Engineer: The target is a DUF1425 domain-containing protein from Granulicella: MNRMRLLAGAGVVMVLAGVSGCRSPYVQADVKNASGATVNLVEVDYPSASFGVQSLAPGAEFHYRFKILGEGETQILWTDAAEKQHTVKGPSLHEGLQGPLMVTITGATATWETQLH

The starting nanobody, numbered sequentially along its chain, is: QVQLQESGGGLVQAGGSLRLSCAASGSTFSIDVMGWYRQAPGKEREFVAGIDSDGITFYADSVKGRFTISRDNDTVYLQMNSLKPEDTAVYYCAAGSRSGSPYPDEYSYWGQGTQVTVSS

Computed backbone of the complex, before any changes:
Amino acid sequence: MNRMRLLAGAGVVMVLAGVSGCRSPYVQADVKNASGATVNLVEVDYPSASFGVQSLAPGAEFHYRFKILGEGETQILWTDAAEKQHTVKGPSLHEGLQGPLMVTITGATATWETQLH
Amino acid sequence: QVQLQESGGGLVQAGGSLRLSCAASGSTFSIDVMGWYRQAPGKEREFVAGIDSDGITFYADSVKGRFTISRDNDTVYLQMNSLKPEDTAVYYCAAGSRSGSPYPDEYSYWGQGTQVTVSS
Repeated sequence: MNRMRLLAGAGVVMVLAGVSGCRSPYVQADVKNASGATVNLVEVDYPSASFGVQSLAPGAEFHYRFKILGEGETQILWTDAAEKQHTVKGPSLHEGLQGPLMVTITGATATWETQLH
Repeated sequence: QVQLQESGGGLVQAGGSLRLSCAASGSTFSIDVMGWYRQAPGKEREFVAGIDSDGITFYADSVKGRFTISRDNDTVYLQMNSLKPEDTAVYYCAAGSRSGSPYPDEYSYWGQGTQVTVSS
């Protein structure tokens, strides 16, 4: 009597696979510290709001998701181990964009990569 | 379920400071994000600040640099400095089970609100 296993497996797979994987209404942000030293007061500004962490160890990263409300430029700010503040402008965003956005602190500057649509 | 108890509201002159507190009780193990919203008369409720269990903080542009959110276990605080008459509103504590979101549909629990009035 193997029909129950097949029905249960097929039903569970169909429900899980069909619904949860189709879309994300958010920008999925990833902020990485590749500078080789701890950075502090890491802040990402986007249209209407900001997010950040107080401290980010060398090689560490954190994730955040947001919806874009309005339009405008992005930027990242941080304070390095020598207590110098840095600001690096990122891409201009407009309402409705979604997908991955990555910003990597590389030292005295940062690099932005996006696949927004 | 979860109950949120707010305190610290009141009347203050412009340029002054207030510190809001919100203590969560009940089934608090399900809480990840805590934060603050506000609603002025005749206006829609708007996001103020939030903090999740990973220590990620997030702020509306209108309060950035003036307000600081912090958290000690199931109690969240909002330190409000350099207050302006535009900050006058009822401030609501909110809590939810999903991290990293300033959006109200992510919050399942809401406090009754505490009035903040900033006089010019």

Analyst: All the structures and binding outcomes here come from computation, and none is a measurement.

Engineer: What does I56V do in the nanobody's CDR2?

Analyst: It ranks better and becomes the running best. Isoleucine lies against the target's Val53, Phe62 and Tyr64, while valine keeps the first two. Binder Thr57 gains a hydrogen bond to the backbone of target Gly52, though binder Tyr103 loses some contacts. The smaller side chain may let CDR2 settle closer.

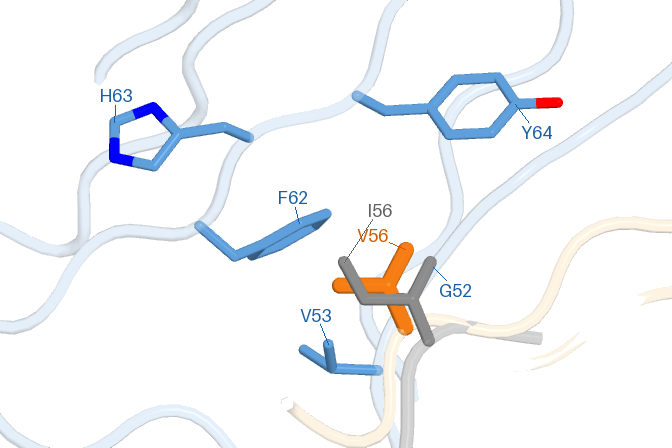
I56V near target Val53, Phe62 and Tyr64, with the old side chain gray, the new one orange and target residues blue. Each close-up shows one of several predicted models, with close polar atoms joined by dashes; a bond that most other predictions lack is treated as absent in the text.

Engineer: What about Y59E, also in CDR2?

Analyst: It ranks far worse. Tyrosine makes a backbone-to-backbone hydrogen bond with target Ser50, but the mutant cannot be placed reliably. Repulsion from the target's acidic Glu43 and Asp45 is one possible cause.

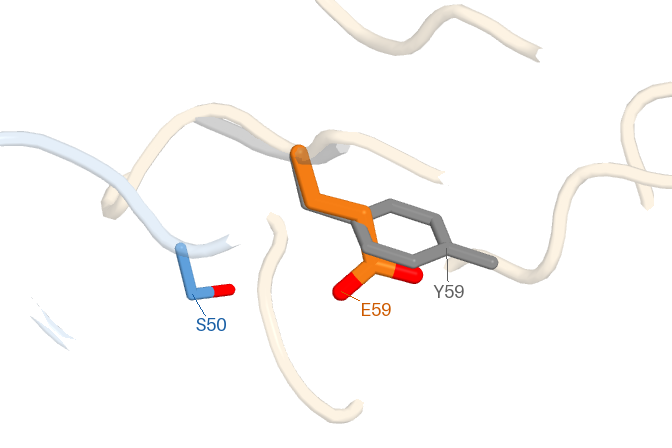
Y59E laid onto the earlier pose, beside target Ser50.

Engineer: And Y59D?

Analyst: That is a large predicted loss too, again with no dependable binding arrangement. Either acid could in principle keep the backbone bond, so the trouble probably lies in the added charge or the missing ring.

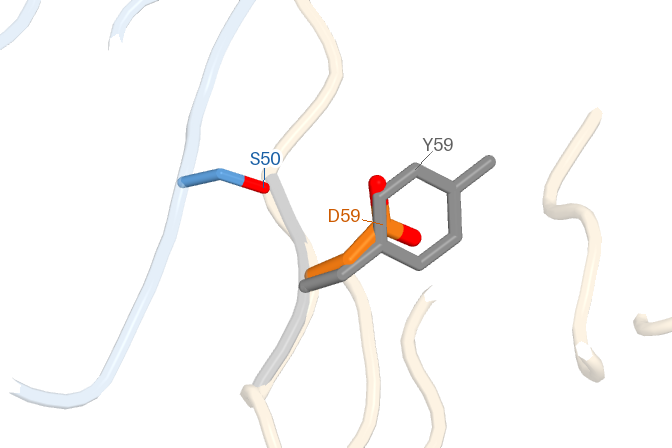
Y59D laid onto the earlier pose, beside target Ser50.

Engineer: How does S101R fare in CDR3?

Analyst: The prediction hardly moves, so serine stays. It touches target Tyr26 and pairs its backbone with that of target Arg65. Arginine only grazes those two and target Tyr64, with no clear penalty for the lost bond.

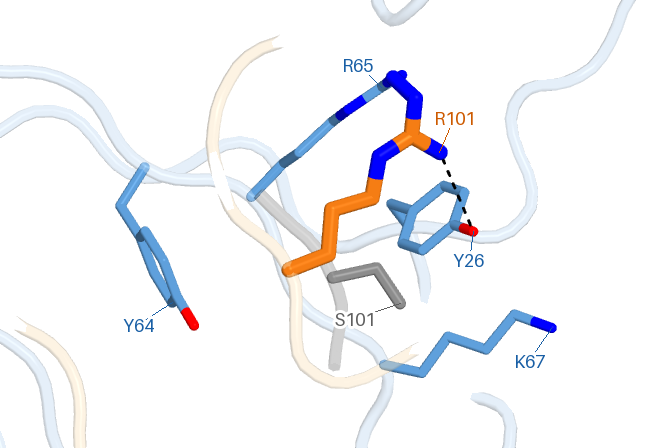
S101R with target Tyr26, Tyr64, Arg65 and Lys67.

Engineer: What happens with F58L+R98Q, spanning CDR2 and CDR3?

Analyst: The modelled interaction gets much weaker. Leucine keeps phenylalanine's contacts with target Phe51 and Tyr64 and adds target Tyr46. Glutamine replaces a like-charge encounter with target Arg65 by a hydrogen bond. Both look reasonable, so the contacts don't explain the loss, and neither mutation can be blamed individually.

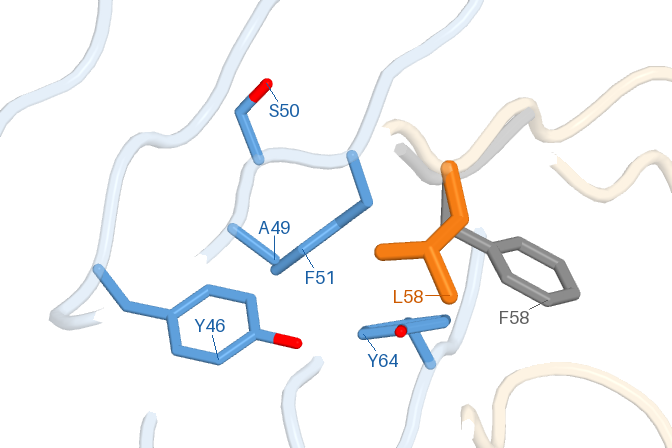
F58L among target Tyr46, Phe51 and Tyr64.

Engineer: What about G100S in CDR3?

Analyst: It comes out behind in the prediction. Glycine skims the target's Tyr64 and Arg65, whereas serine rests against Tyr64, and binder Asp61 gains contact with target Ala49. Despite those additions, the loop may need glycine's flexibility or small size.

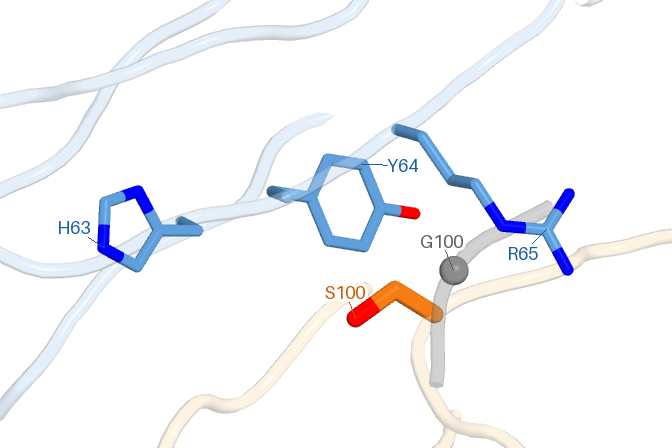
G100S near target His63, Tyr64 and Arg65.

Engineer: And G55L, in CDR2?

Analyst: It ranks about the same and is not kept. Both glycine and leucine only brush the target's Gly52 and Val53, so the added hydrophobic bulk seems to find nothing to bury against.

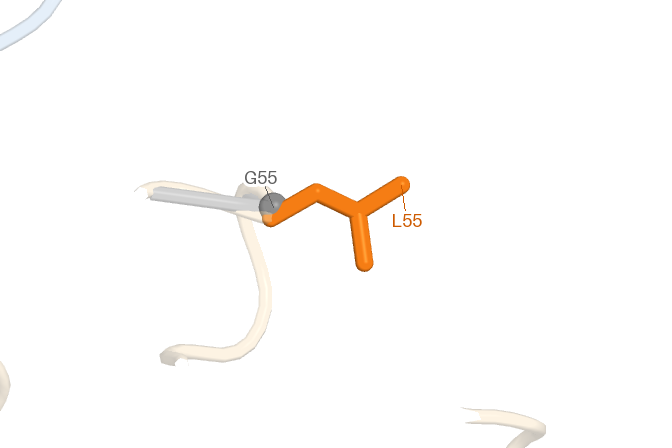
G55L, with no target residue close enough to be drawn.

Engineer: What does F58N do?

Analyst: It is expected to hurt badly. Asparagine still meets the target's Phe51 and Tyr64 and adds a hydrogen bond to Tyr64, while binder Tyr103 regains one to the backbone of target Lys67. Those bonds may not repay the cost of burying a polar amide against aromatic rings.

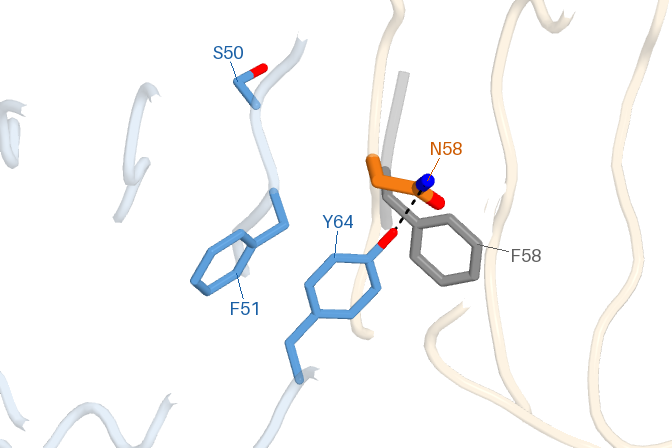
F58N beside target Ser50, Phe51 and Tyr64.

Engineer: And F58A?

Analyst: That is a predicted gain, and it joins I56V in the running best. Alanine still reaches the target's Phe51 and Tyr64, and binder Pro102 now also touches Tyr64. A small nonpolar group may leave CDR3 room to approach, which phenylalanine, leucine and asparagine would not.

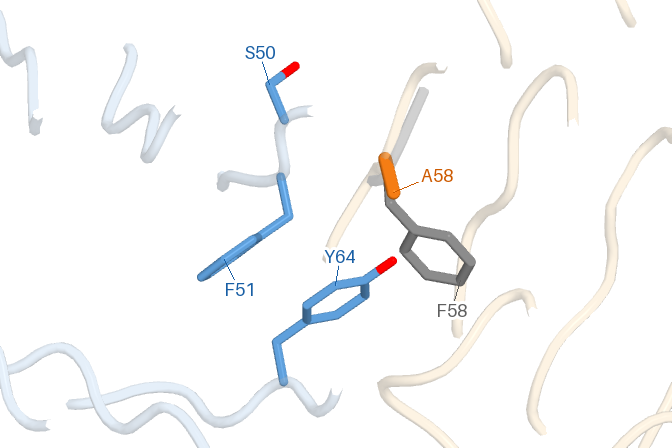
F58A beside target Ser50, Phe51 and Tyr64.

Engineer: How does G100I do on that design?

Analyst: It ranks worse. In the running best, Gly100 has a backbone hydrogen bond with target Arg65. Isoleucine trades that for contact with target Tyr64, which binder Pro102 no longer touches. As with serine, a side chain here seems to disturb the loop's fit.

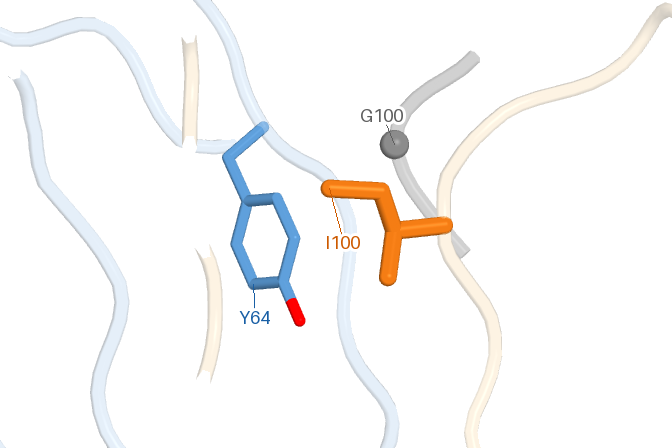
G100I beside target Tyr64, with the old binder laid onto the new pose.

Engineer: What about S99G+D105E, both in CDR3?

Analyst: The pair comes out level in the prediction and is left aside. Ser99 has only a glancing contact with target Arg65, and glycine has no consistent partner. Asp105 forms a salt bridge with target Lys67, while glutamate merely skims target Tyr26. That bridge appears dispensable here.

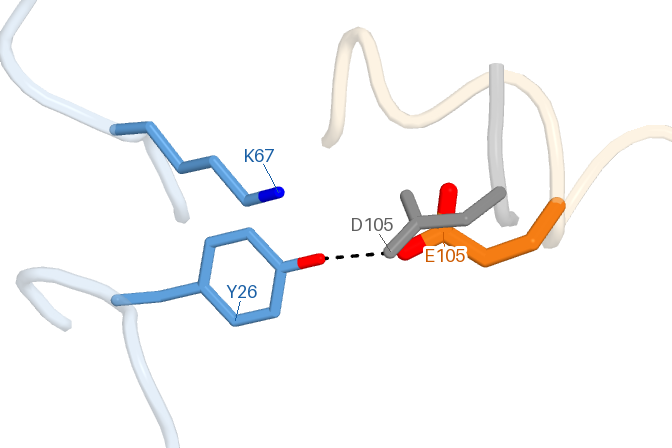
D105E in the double mutant, with target Tyr26 and Lys67.

Engineer: And D105E alone?

Analyst: There is no real predicted change, so aspartate stays. This time glutamate preserves the salt bridge with target Lys67, suggesting that either acid can reach it.

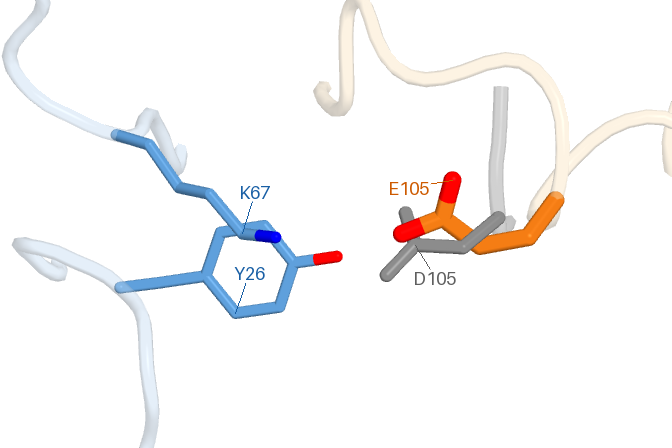
D105E alone, with target Tyr26 and Lys67.

Engineer: What does reversing a CDR3 charge with R98E do?

Analyst: The modelled interaction stays about as strong, and the mutation is not carried forward. Arginine sits near the equally positive target Arg65, and glutamate forms a salt bridge with it. Water may screen this pairing enough that its sign matters little.

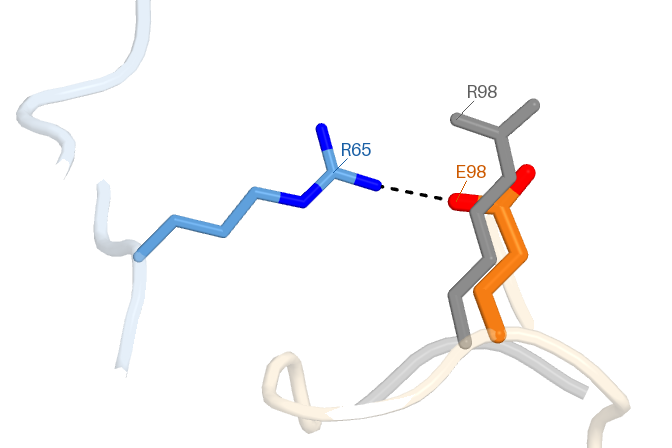
R98E beside target Arg65.

Engineer: How about T57Q in CDR2?

Analyst: It ranks alongside the running best, which keeps threonine. Both residues pair with target Gly52 through backbone atoms, which probably explains why the side chain makes little difference.

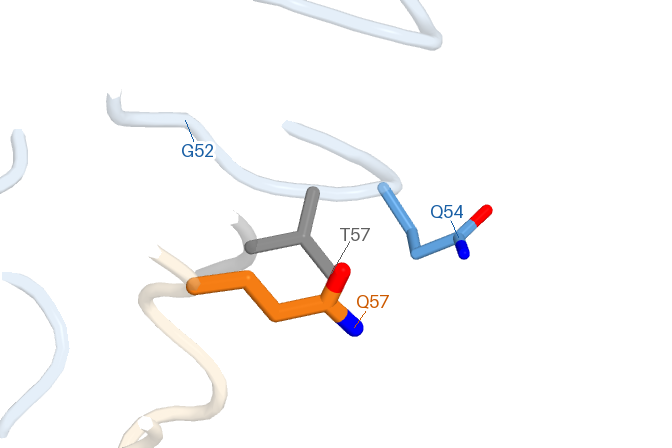
T57Q near target Gly52 and Gln54.

Engineer: And D105P?

Analyst: The modelled interaction gets weaker. The salt bridge with target Lys67 disappears, proline only grazes target Arg65, and the nanobody shifts position. Since S99G+D105E loses the same bridge without a penalty, proline's constraint on the backbone is the likelier cause.

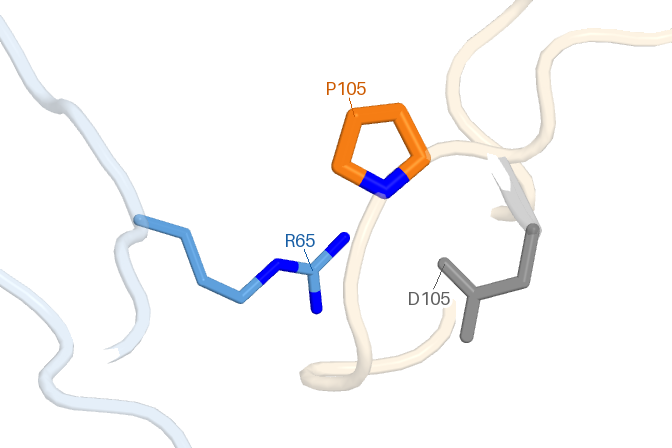
D105P near target Arg65, with the old binder laid onto the new pose.

Engineer: What happens with Y59W+P102D, in CDR2 and CDR3?

Analyst: This mutant comes out ahead in the prediction and becomes the running best. Tryptophan keeps the backbone bond with target Ser50 and spreads across the target's Glu43, Ser50 and Phe51. Where proline just touches target Tyr64, Asp102 hydrogen-bonds to the target's Tyr46, Tyr64, Arg65 and Lys67, and lies against target Phe66. Unlike proline, it has a backbone NH to donate, as well as a carboxylate to accept bonds. Either mutation or both could supply the gain.

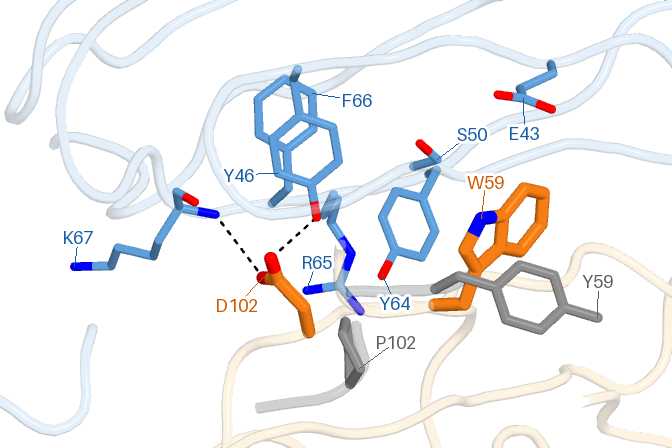
Y59W+P102D with target Glu43, Tyr46, Ser50, Tyr64, Arg65, Phe66 and Lys67.

Engineer: Which design is best overall?

Analyst: The one carrying I56V+F58A+Y59W+P102D ranks far better than the start, with a confidently predicted interface. Its sequence is: QVQLQESGGGLVQAGGSLRLSCAASGSTFSIDVMGWYRQAPGKEREFVAGIDSDGVTAWADSVKGRFTISRDNDTVYLQMNSLKPEDTAVYYCAAGSRSGSDYPDEYSYWGQGTQVTVSS

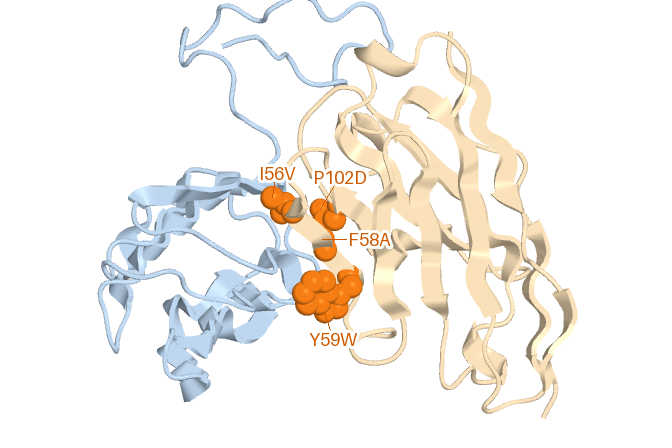
The final complex, with the target pale blue, the binder pale orange and side chains that differ from the start as orange spheres.

Engineer: So what does this target want from a binder?

Analyst: The predictions favor backbone pairing along two stretches of the target. Binder positions 57, 59 and 61 bond to target Gly52, Ser50 and Ser48, while positions 100 and 102 bond to target Arg65. Between them, compact nonpolar residues, Val56 and Ala58, suit the target's Phe51, Val53, Phe62 and Tyr64.

They also favor an aromatic at binder position 59 and glycine at 100, with Asp102 supported only together with Trp59. Binder Lys64 pairs with target Glu43 and Asp45, Glu106 with target Arg65, and Tyr103 lies against target Tyr26 and Lys67, though no mutant tests those three binder residues.

The substitutions tried at 55, 57, 98, 99 and 101 offer no predicted advantage on their own or in a pair. The ones to avoid are acids at 59, asparagine and possibly leucine at 58, serine or isoleucine at 100, and proline at 105.